Client: The site on this DUF3293 domain-containing protein from Pseudomonadota sets acidic helix residues beside hydrophobic strand residues. How can a minibinder cover the greasy part while satisfying the polar groups around it?

The target is: MPARSAIDNATLQAYRETEYRVHGDAPLTLKIDEPSAPLVALHEHLKVTSSAFITAANPFSQPCDASQNDARQHALADELAQLGFAAIPGIGQHPGNGWPGEPSFLVPGISLEAARMLGTKYGQNAIVWSGADAVPRLILLR

The starting binder is: MTQEERDDRYQNILIEMLKLFKDLAENAKNPEAAEYYRKQYRDYHKSLVDFVKYRKRERERREREQQQ

Structure prediction before any mutation:
């Protein structure tokens, strides 16, 4: 078996503590493993049964400057549009220290497999995916 | 989706990101976080300005091609 994961435990714990905030007219915050009534309402309104919270920013958790991250987010948004998905702006933000979060998108209607492929393509350690139960799950890509 | 439609969509995303960072800066728990979000606002504002300039150049290029 592998000697260790590519993602250390402190990083995984930070992901679990993070607030995944979705911006917009009816803003909501997702938490790993916590059922989200606002997400159920959003899924019903959009007539979808799943969503992913993903980013292209800071691949492999390595900080990039704002220009690099904007270019990556633009590429991701463009690809989502070509695949027919909405991309609702959001931010993953850790509550403990006011640490600035990562610009992200909520992507309603995307399948787990498609979300995994996009996250891997853009060098992410993990994504957040919610299925029919509207419970956000941390999905490790490495 | 046409390129112009994709560009409209991304321009709107940048505008929403500006609103988000302004909001975060105004509601930050401490001055260090507030300043970080103000920097993010400035960076995304530059991205928006650059994108608008890019789109203007692309429209002018397309118009020249249509006139030939």
């Amino acid at each position: 078996m592998p000697a260790r994961s590519a993602i250390d435990n402190a990083t995984l714990q930070a992901y679990r503590e993070t607030e995944y905030r979705v911006h917009g007219d009816a803003p909501l915050t997702l938490k790993i493993d916590e059922p989200s009534a606002p997400l159920v309402a959003l899924h019903e309104h959009l007539k979808v049964t799943s969503s992913a919270f993903i980013t292209a920013a800071n691949p492999f958790s390595q900080p990039c400057d704002a220009s690099q991250n904007d270019a990556r987010q633009h590429a991701l948004a463009d690809e989502l549009a070509q695949l027919g998905f909405a991309a609702i702006p959001g931010i993953g933000q850790h509550p403990g220290n006011g640490w600035p979060g990562e610009p992200s998108f909520l992507v309603p209607g995307i399948s787990l497999e498609a979300a995994r492929m996009l996250g891997t393509k853009y060098g992410q350690n993990a994504i957040v995916w919610s299925g029919a139960d509207a419970v956000p799950r941390l999905i490790l890509l490495r | 989706m046409t390129q112009e439609e994709r560009d409209d969509r991304y321009q709107n995303i940048l505008i929403e990101m500006l609103k988000l960072f302004k909001d975060l800066a105004e509601n930050a728990k401490n001055p260090e976080a507030a300043e970080y979000y103000r920097k993010q606002y400035r960076d995304y504002h530059k991205s928006l300005v650059d994108f608008v300039k890019y789109r203007k150049r692309e429209r002018e290029r397309r118009e020249r091609e249509q006139q030939q």

Consultant: We can compare each variant with the parent sequence, meaning the best design so far. All structures and outcomes here are computed predictions, with no measured affinity behind them.

Client: Characterise the outcome of R6->F with Y10->M, in the binder's first helix.

Consultant: Predicted binding is impaired. In the parent, R6 forms a salt bridge with target D78, and Y10 hydrogen-bonds to target D70. Neither replacement can supply those bonds, and the variant has no reliable placement, but either substitution could be responsible.

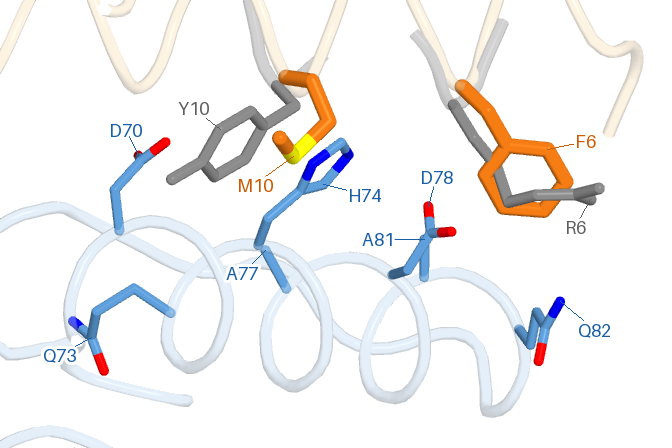
R6->F and Y10->M overlaid on the parent pose, with old side chains gray, new ones orange, and target residues, including D70 and D78, blue. These views use one predicted model apiece and draw its polar contacts as dashes; the description keeps to bonds found in a majority of the models.

Client: Would L20->Q in the first helix, with D43->L in the second, change binding?

Consultant: Yes, it is predicted to be weaker. L20 ordinarily rests against target I91, and D43 against target A66. The new contacts are uncertain, and the two effects cannot be separated.

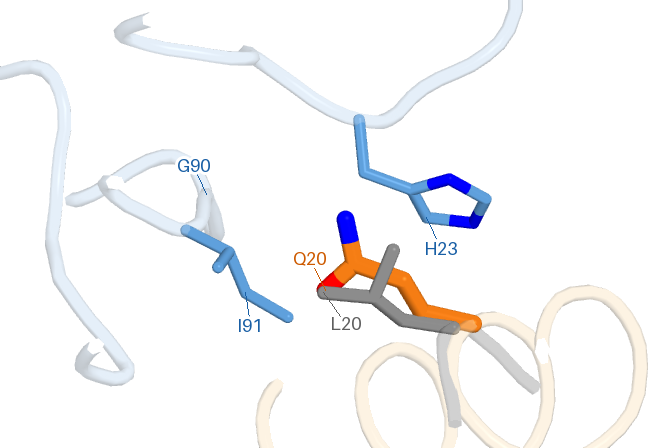
L20->Q with target H23, G90 and I91.

Client: Say we put F21->K into the first helix. Gain, loss or no real change?

Consultant: A large predicted loss. F21 lies against I91 on a target strand, and the lysine variant finds no dependable pose. A charge probably suits this hydrophobic patch poorly.

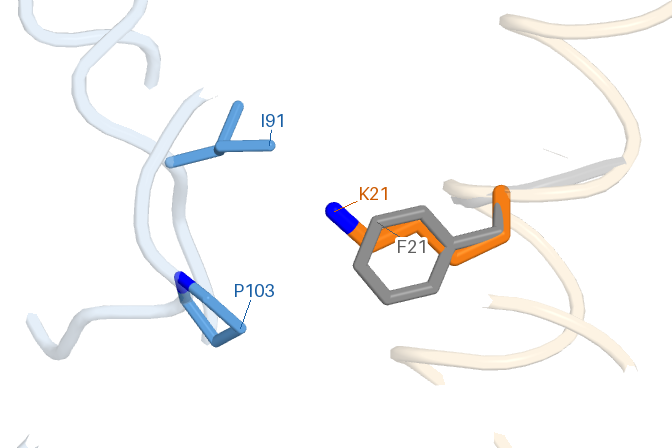
F21->K overlaid near target I91 and P103.

Client: Does Y36->K with Y44->F, both in the second helix, strengthen binding?

Consultant: Yes, predicted binding strengthens greatly. Binder position 36 shifts from target P100 to W99, while F44 packs against target P103, which the tyrosine only grazes. Binder Q40 also gains a hydrogen bond to the target's G101 backbone. Neither substitution can be credited alone, and both enter the parent sequence.

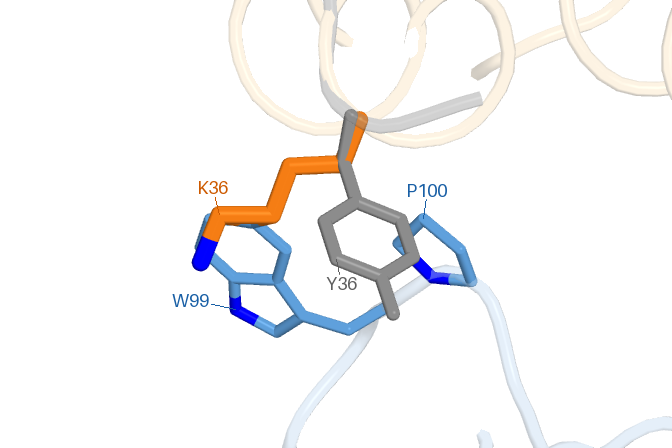
Y36->K with target W99 and P100.

Client: Does R9->M in the first helix, with S47->D in the second, improve recognition?

Consultant: No, predicted recognition worsens sharply, leaving no clear pose. R9 hydrogen-bonds to the target's F85 backbone, which methionine's side chain cannot do. S47 brushes target D70, which might repel an aspartate. Either could matter.

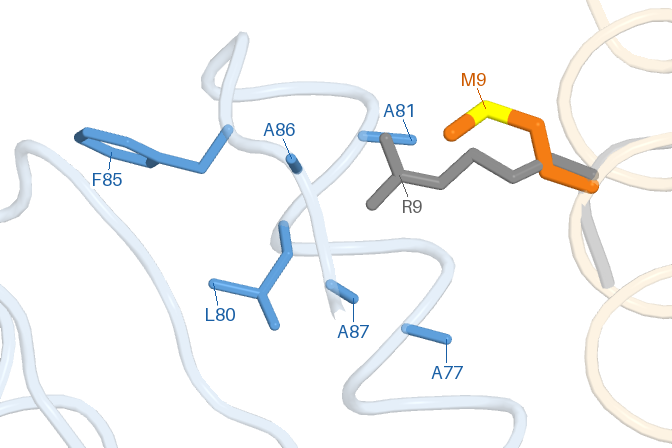
R9->M overlaid near target A81, F85 and A86.

Client: Does the A33->S variant retain, exceed or fall short of the parent's binding?

Consultant: It falls short in the prediction. Neither residue at this second-helix position touches the target steadily, and binder Y10 even gains a bond to the target's H74 backbone. The contacts do not explain the decline.

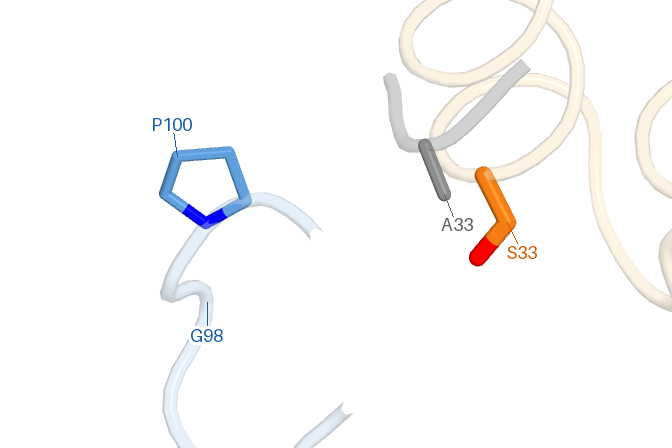
A33->S with target G98 and P100.

Client: What is the outcome of I13->F with K36->F?

Consultant: Severely impaired binding is predicted. I13, in the first helix, meets target F105, while K36 meets target W99. The rings may be too bulky, but without a trustworthy pose that is conjecture.

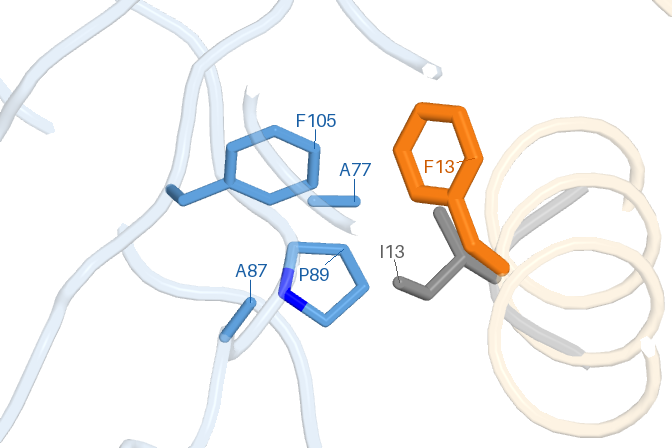
I13->F overlaid near target P89 and F105.

Client: Would E16->N, in the first helix, make the binder bind any differently?

Consultant: Yes, far more weakly, as modelled. E16 hydrogen-bonds to H23 in a target loop, whereas asparagine's contacts are unresolved. It is both shorter and uncharged, and this variant cannot distinguish those effects.

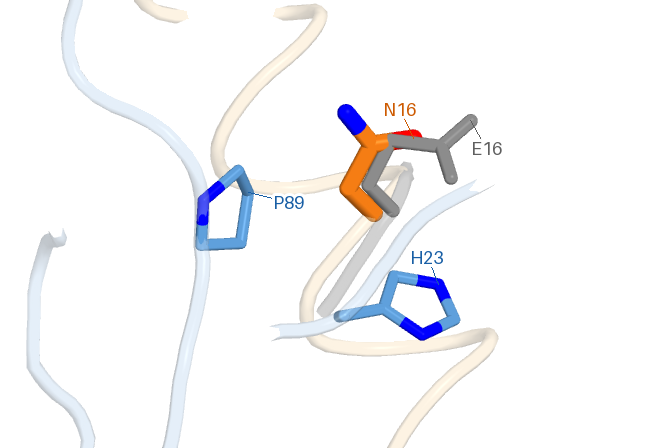
E16->N overlaid near target H23 and P89.

Client: Suppose we put Q40->L into the second helix. Gain, loss or neither?

Consultant: A large computed loss, with no settled pose. Q40 touches target P100 and bonds to the G101 backbone. Leucine has no side-chain amide, so it probably leaves that backbone without a partner.

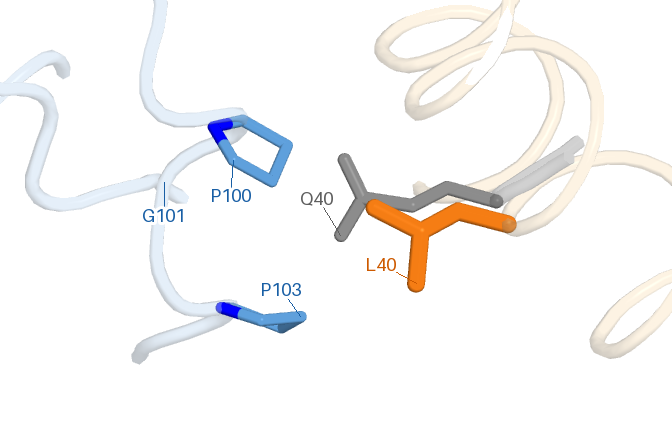
Q40->L with target P100, G101 and P103.

Client: Does Y37->W, in the same helix, strengthen binding?

Consultant: No, predicted binding gets much weaker. Tyrosine hydrogen-bonds to target Q93 and touches W99, while tryptophan simply packs against target I91 and Q93. Target D70 loses its bond from binder Y10, though it gains one from binder S47, and binder D7 approaches the like-charged target D78. Lost bonds and repulsion plausibly outweigh the new contacts.

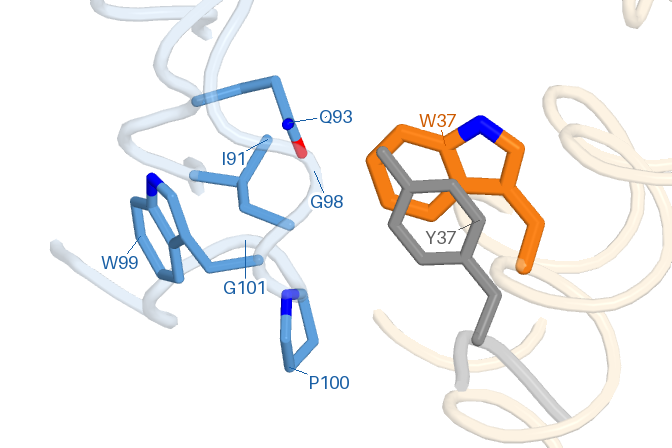
Y37->W with target I91, Q93 and W99.

Client: Does E16->D with F21->V improve recognition?

Consultant: No, predicted recognition is essentially unaffected, so the parent stays. D16 touches target H23 and P89 without the former hydrogen bond. V21 only skims target I91, where F21 covers both I91 and P103. New contacts from binder K19 and L24 to target H23 and R21, respectively, may compensate.

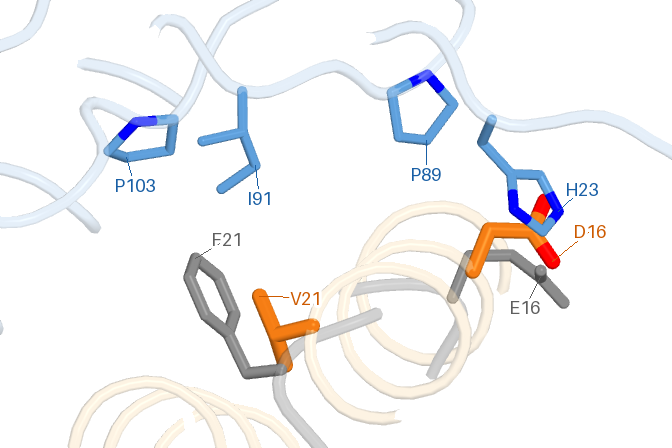
E16->D and F21->V with target H23, P89, I91 and P103.

Client: Does M17->F, in the first helix, match, exceed or fall short of the parent?

Consultant: It exceeds the parent's predicted binding and is carried forward. Phenylalanine keeps methionine's contacts with target P89 and P103 and adds F105, suggesting that the ring fills this hydrophobic surface better. Binder R9 gains a bond to the target's A77 backbone, while binder Y10 loses its bond to the target's D70 backbone and its contact with Q73.

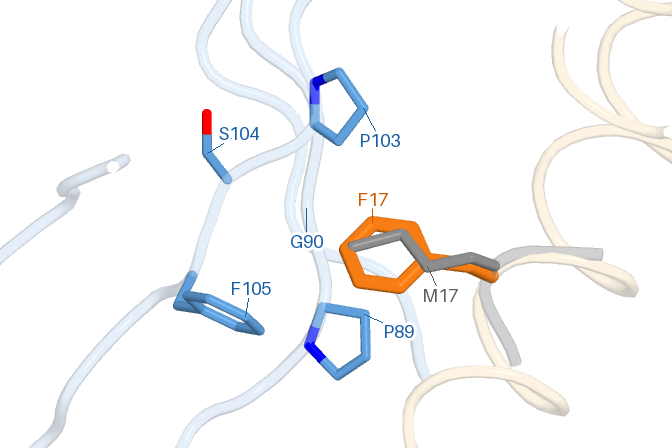
M17->F with target P89, P103 and F105.

Client: Characterise Q40->L in this new parent sequence.

Consultant: Predicted binding is again greatly impaired, and the placement is uncertain. Q40 still bonds to the target's G101 backbone in this parent, which supports the inference that its amide matters.

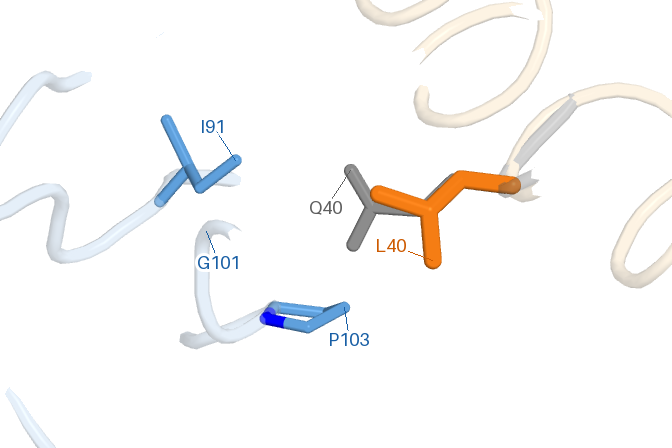
Q40->L overlaid near target I91, G101 and P103.

Client: Would F21->Y with D43->V alter binding?

Consultant: Yes, it is expected to be much weaker. F21 contacts target I91 and P103, and D43 contacts target A66, but the variant cannot be placed reliably. Burying a hydroxyl could be costly, as could putting valine in a helix.

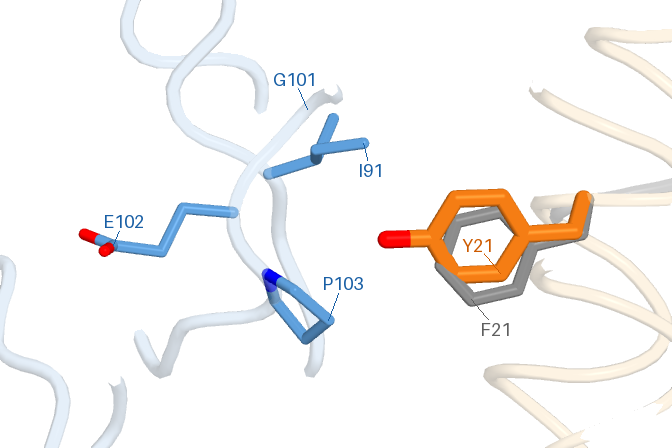
F21->Y overlaid near target I91 and P103.

Client: Say we introduce Y10->T. Gain, loss or no real change?

Consultant: A large predicted loss, with no convincing pose. Y10 lies along target H74 and A77 and bonds to D70. Threonine has a hydroxyl too, but probably lacks the reach.

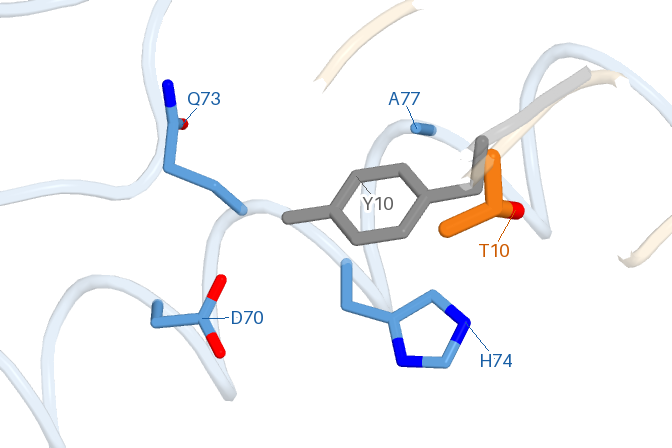
Y10->T overlaid near target D70, H74 and A77.

Client: Does R9->I strengthen binding?

Consultant: No, modelled binding weakens greatly. R9 bonds to the target backbone at A77 and F85 and touches A81 and A86. Isoleucine's contacts are uncertain, but its side chain cannot donate those bonds, a likely cause.

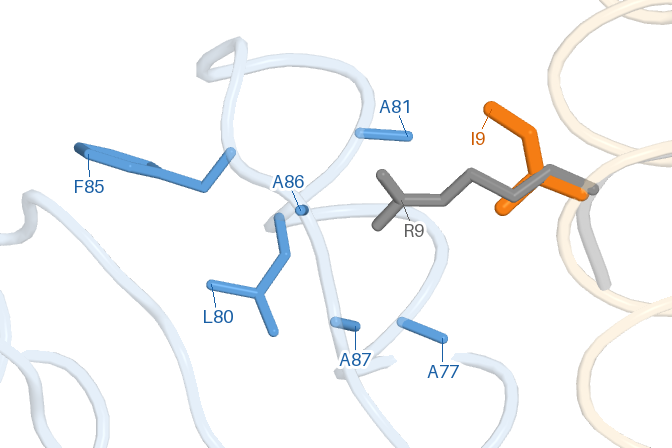
R9->I overlaid near target A77, A81 and F85.

Client: Does F51->L, in the second helix, improve recognition?

Consultant: No, predicted recognition is far worse. F51 leans on target H74, and the leucine variant has no well-defined pose. Hydrophobicity alone seems insufficient, so the ring's size or flatness may count.

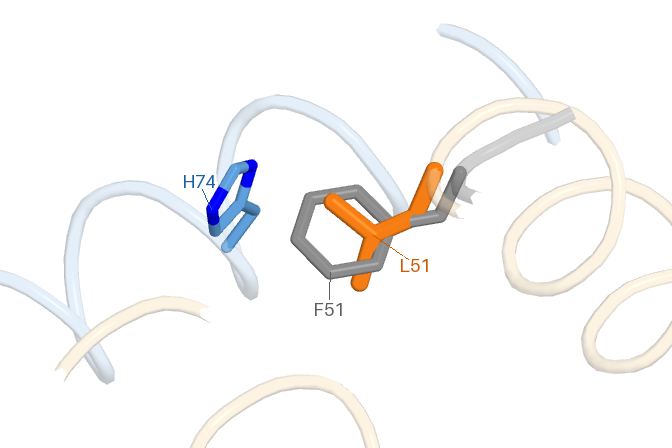
F51->L overlaid near target H74.

Client: Does Y10->M alone retain, exceed or fall short of the parent's binding?

Consultant: It is predicted to fall far short, with its contacts unresolved. Methionine is longer than threonine, yet offers neither a ring for target H74 and A77 nor a hydroxyl for D70. Tyrosine's combination appears important.

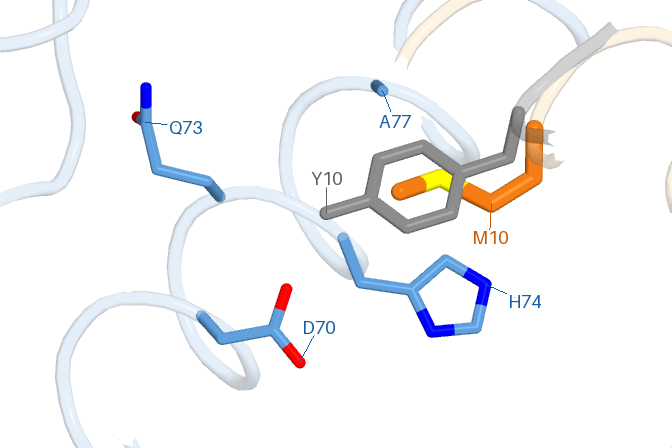
Y10->M overlaid near target D70, H74 and A77.

Client: What is the outcome of L20->A?

Consultant: Predicted binding is about unchanged, and the parent stays. Leucine touches target H23, G90 and I91, while alanine keeps only H23. Binder E16 loses its bonds to target H23, and binder L24 leaves target I91. Binder Y10 regains its bond to the target's D70 backbone, perhaps offsetting this.

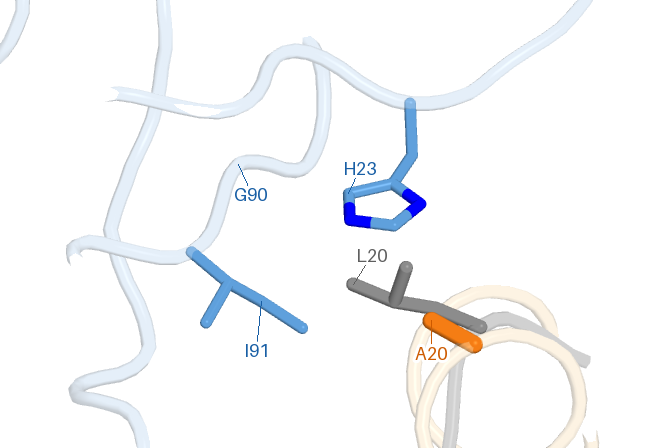
L20->A with target H23, G90 and I91.

Client: Which design comes out best, and what does this target want?

Consultant: The best carries M17->F, Y36->K and Y44->F. Its modelled interface is confident, and its predicted binding is far better than the starting binder's.

Its sequence is: MTQEERDDRYQNILIEFLKLFKDLAENAKNPEAAEKYRKQYRDFHKSLVDFVKYRKRERERREREQQQ

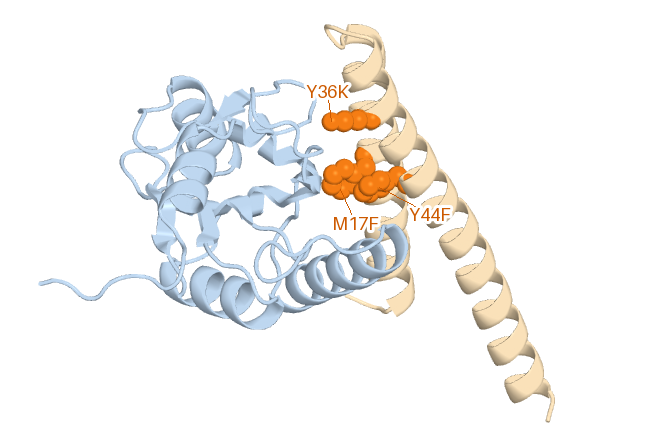
The final complex, with the target pale blue, the binder pale orange, and side chains that differ from the start as orange spheres.

Consultant: The predictions favor a hydrophobic centre ringed by specific hydrogen bonds. In the centre, binder F17 covers target P89, P103 and F105, and binder F21 covers target I91 and P103. Binder F44 and K36 are favored as a pair.

Along the target helix, the predictions favor binder Y10 for target D70, binder F51 for target H74, and binder R9 for the backbone. Binder R6 pairs with target D78, though its contribution is never isolated. Across the site, they favor binder Y37 for target Q93 and binder Q40 for the target's G101 backbone.

There is some latitude, since binder position 20 tolerates alanine, and D16 with V21 is tolerated jointly. At binder position 16, an acidic side chain may matter more than the hydrogen bond itself. The predictions argue against lysine at binder position 21, asparagine at 16, serine at 33, tryptophan at 37, giving up the rings at 10 or 51, and trading the hydrogen-bonding groups at 9 or 40 for plain hydrocarbon.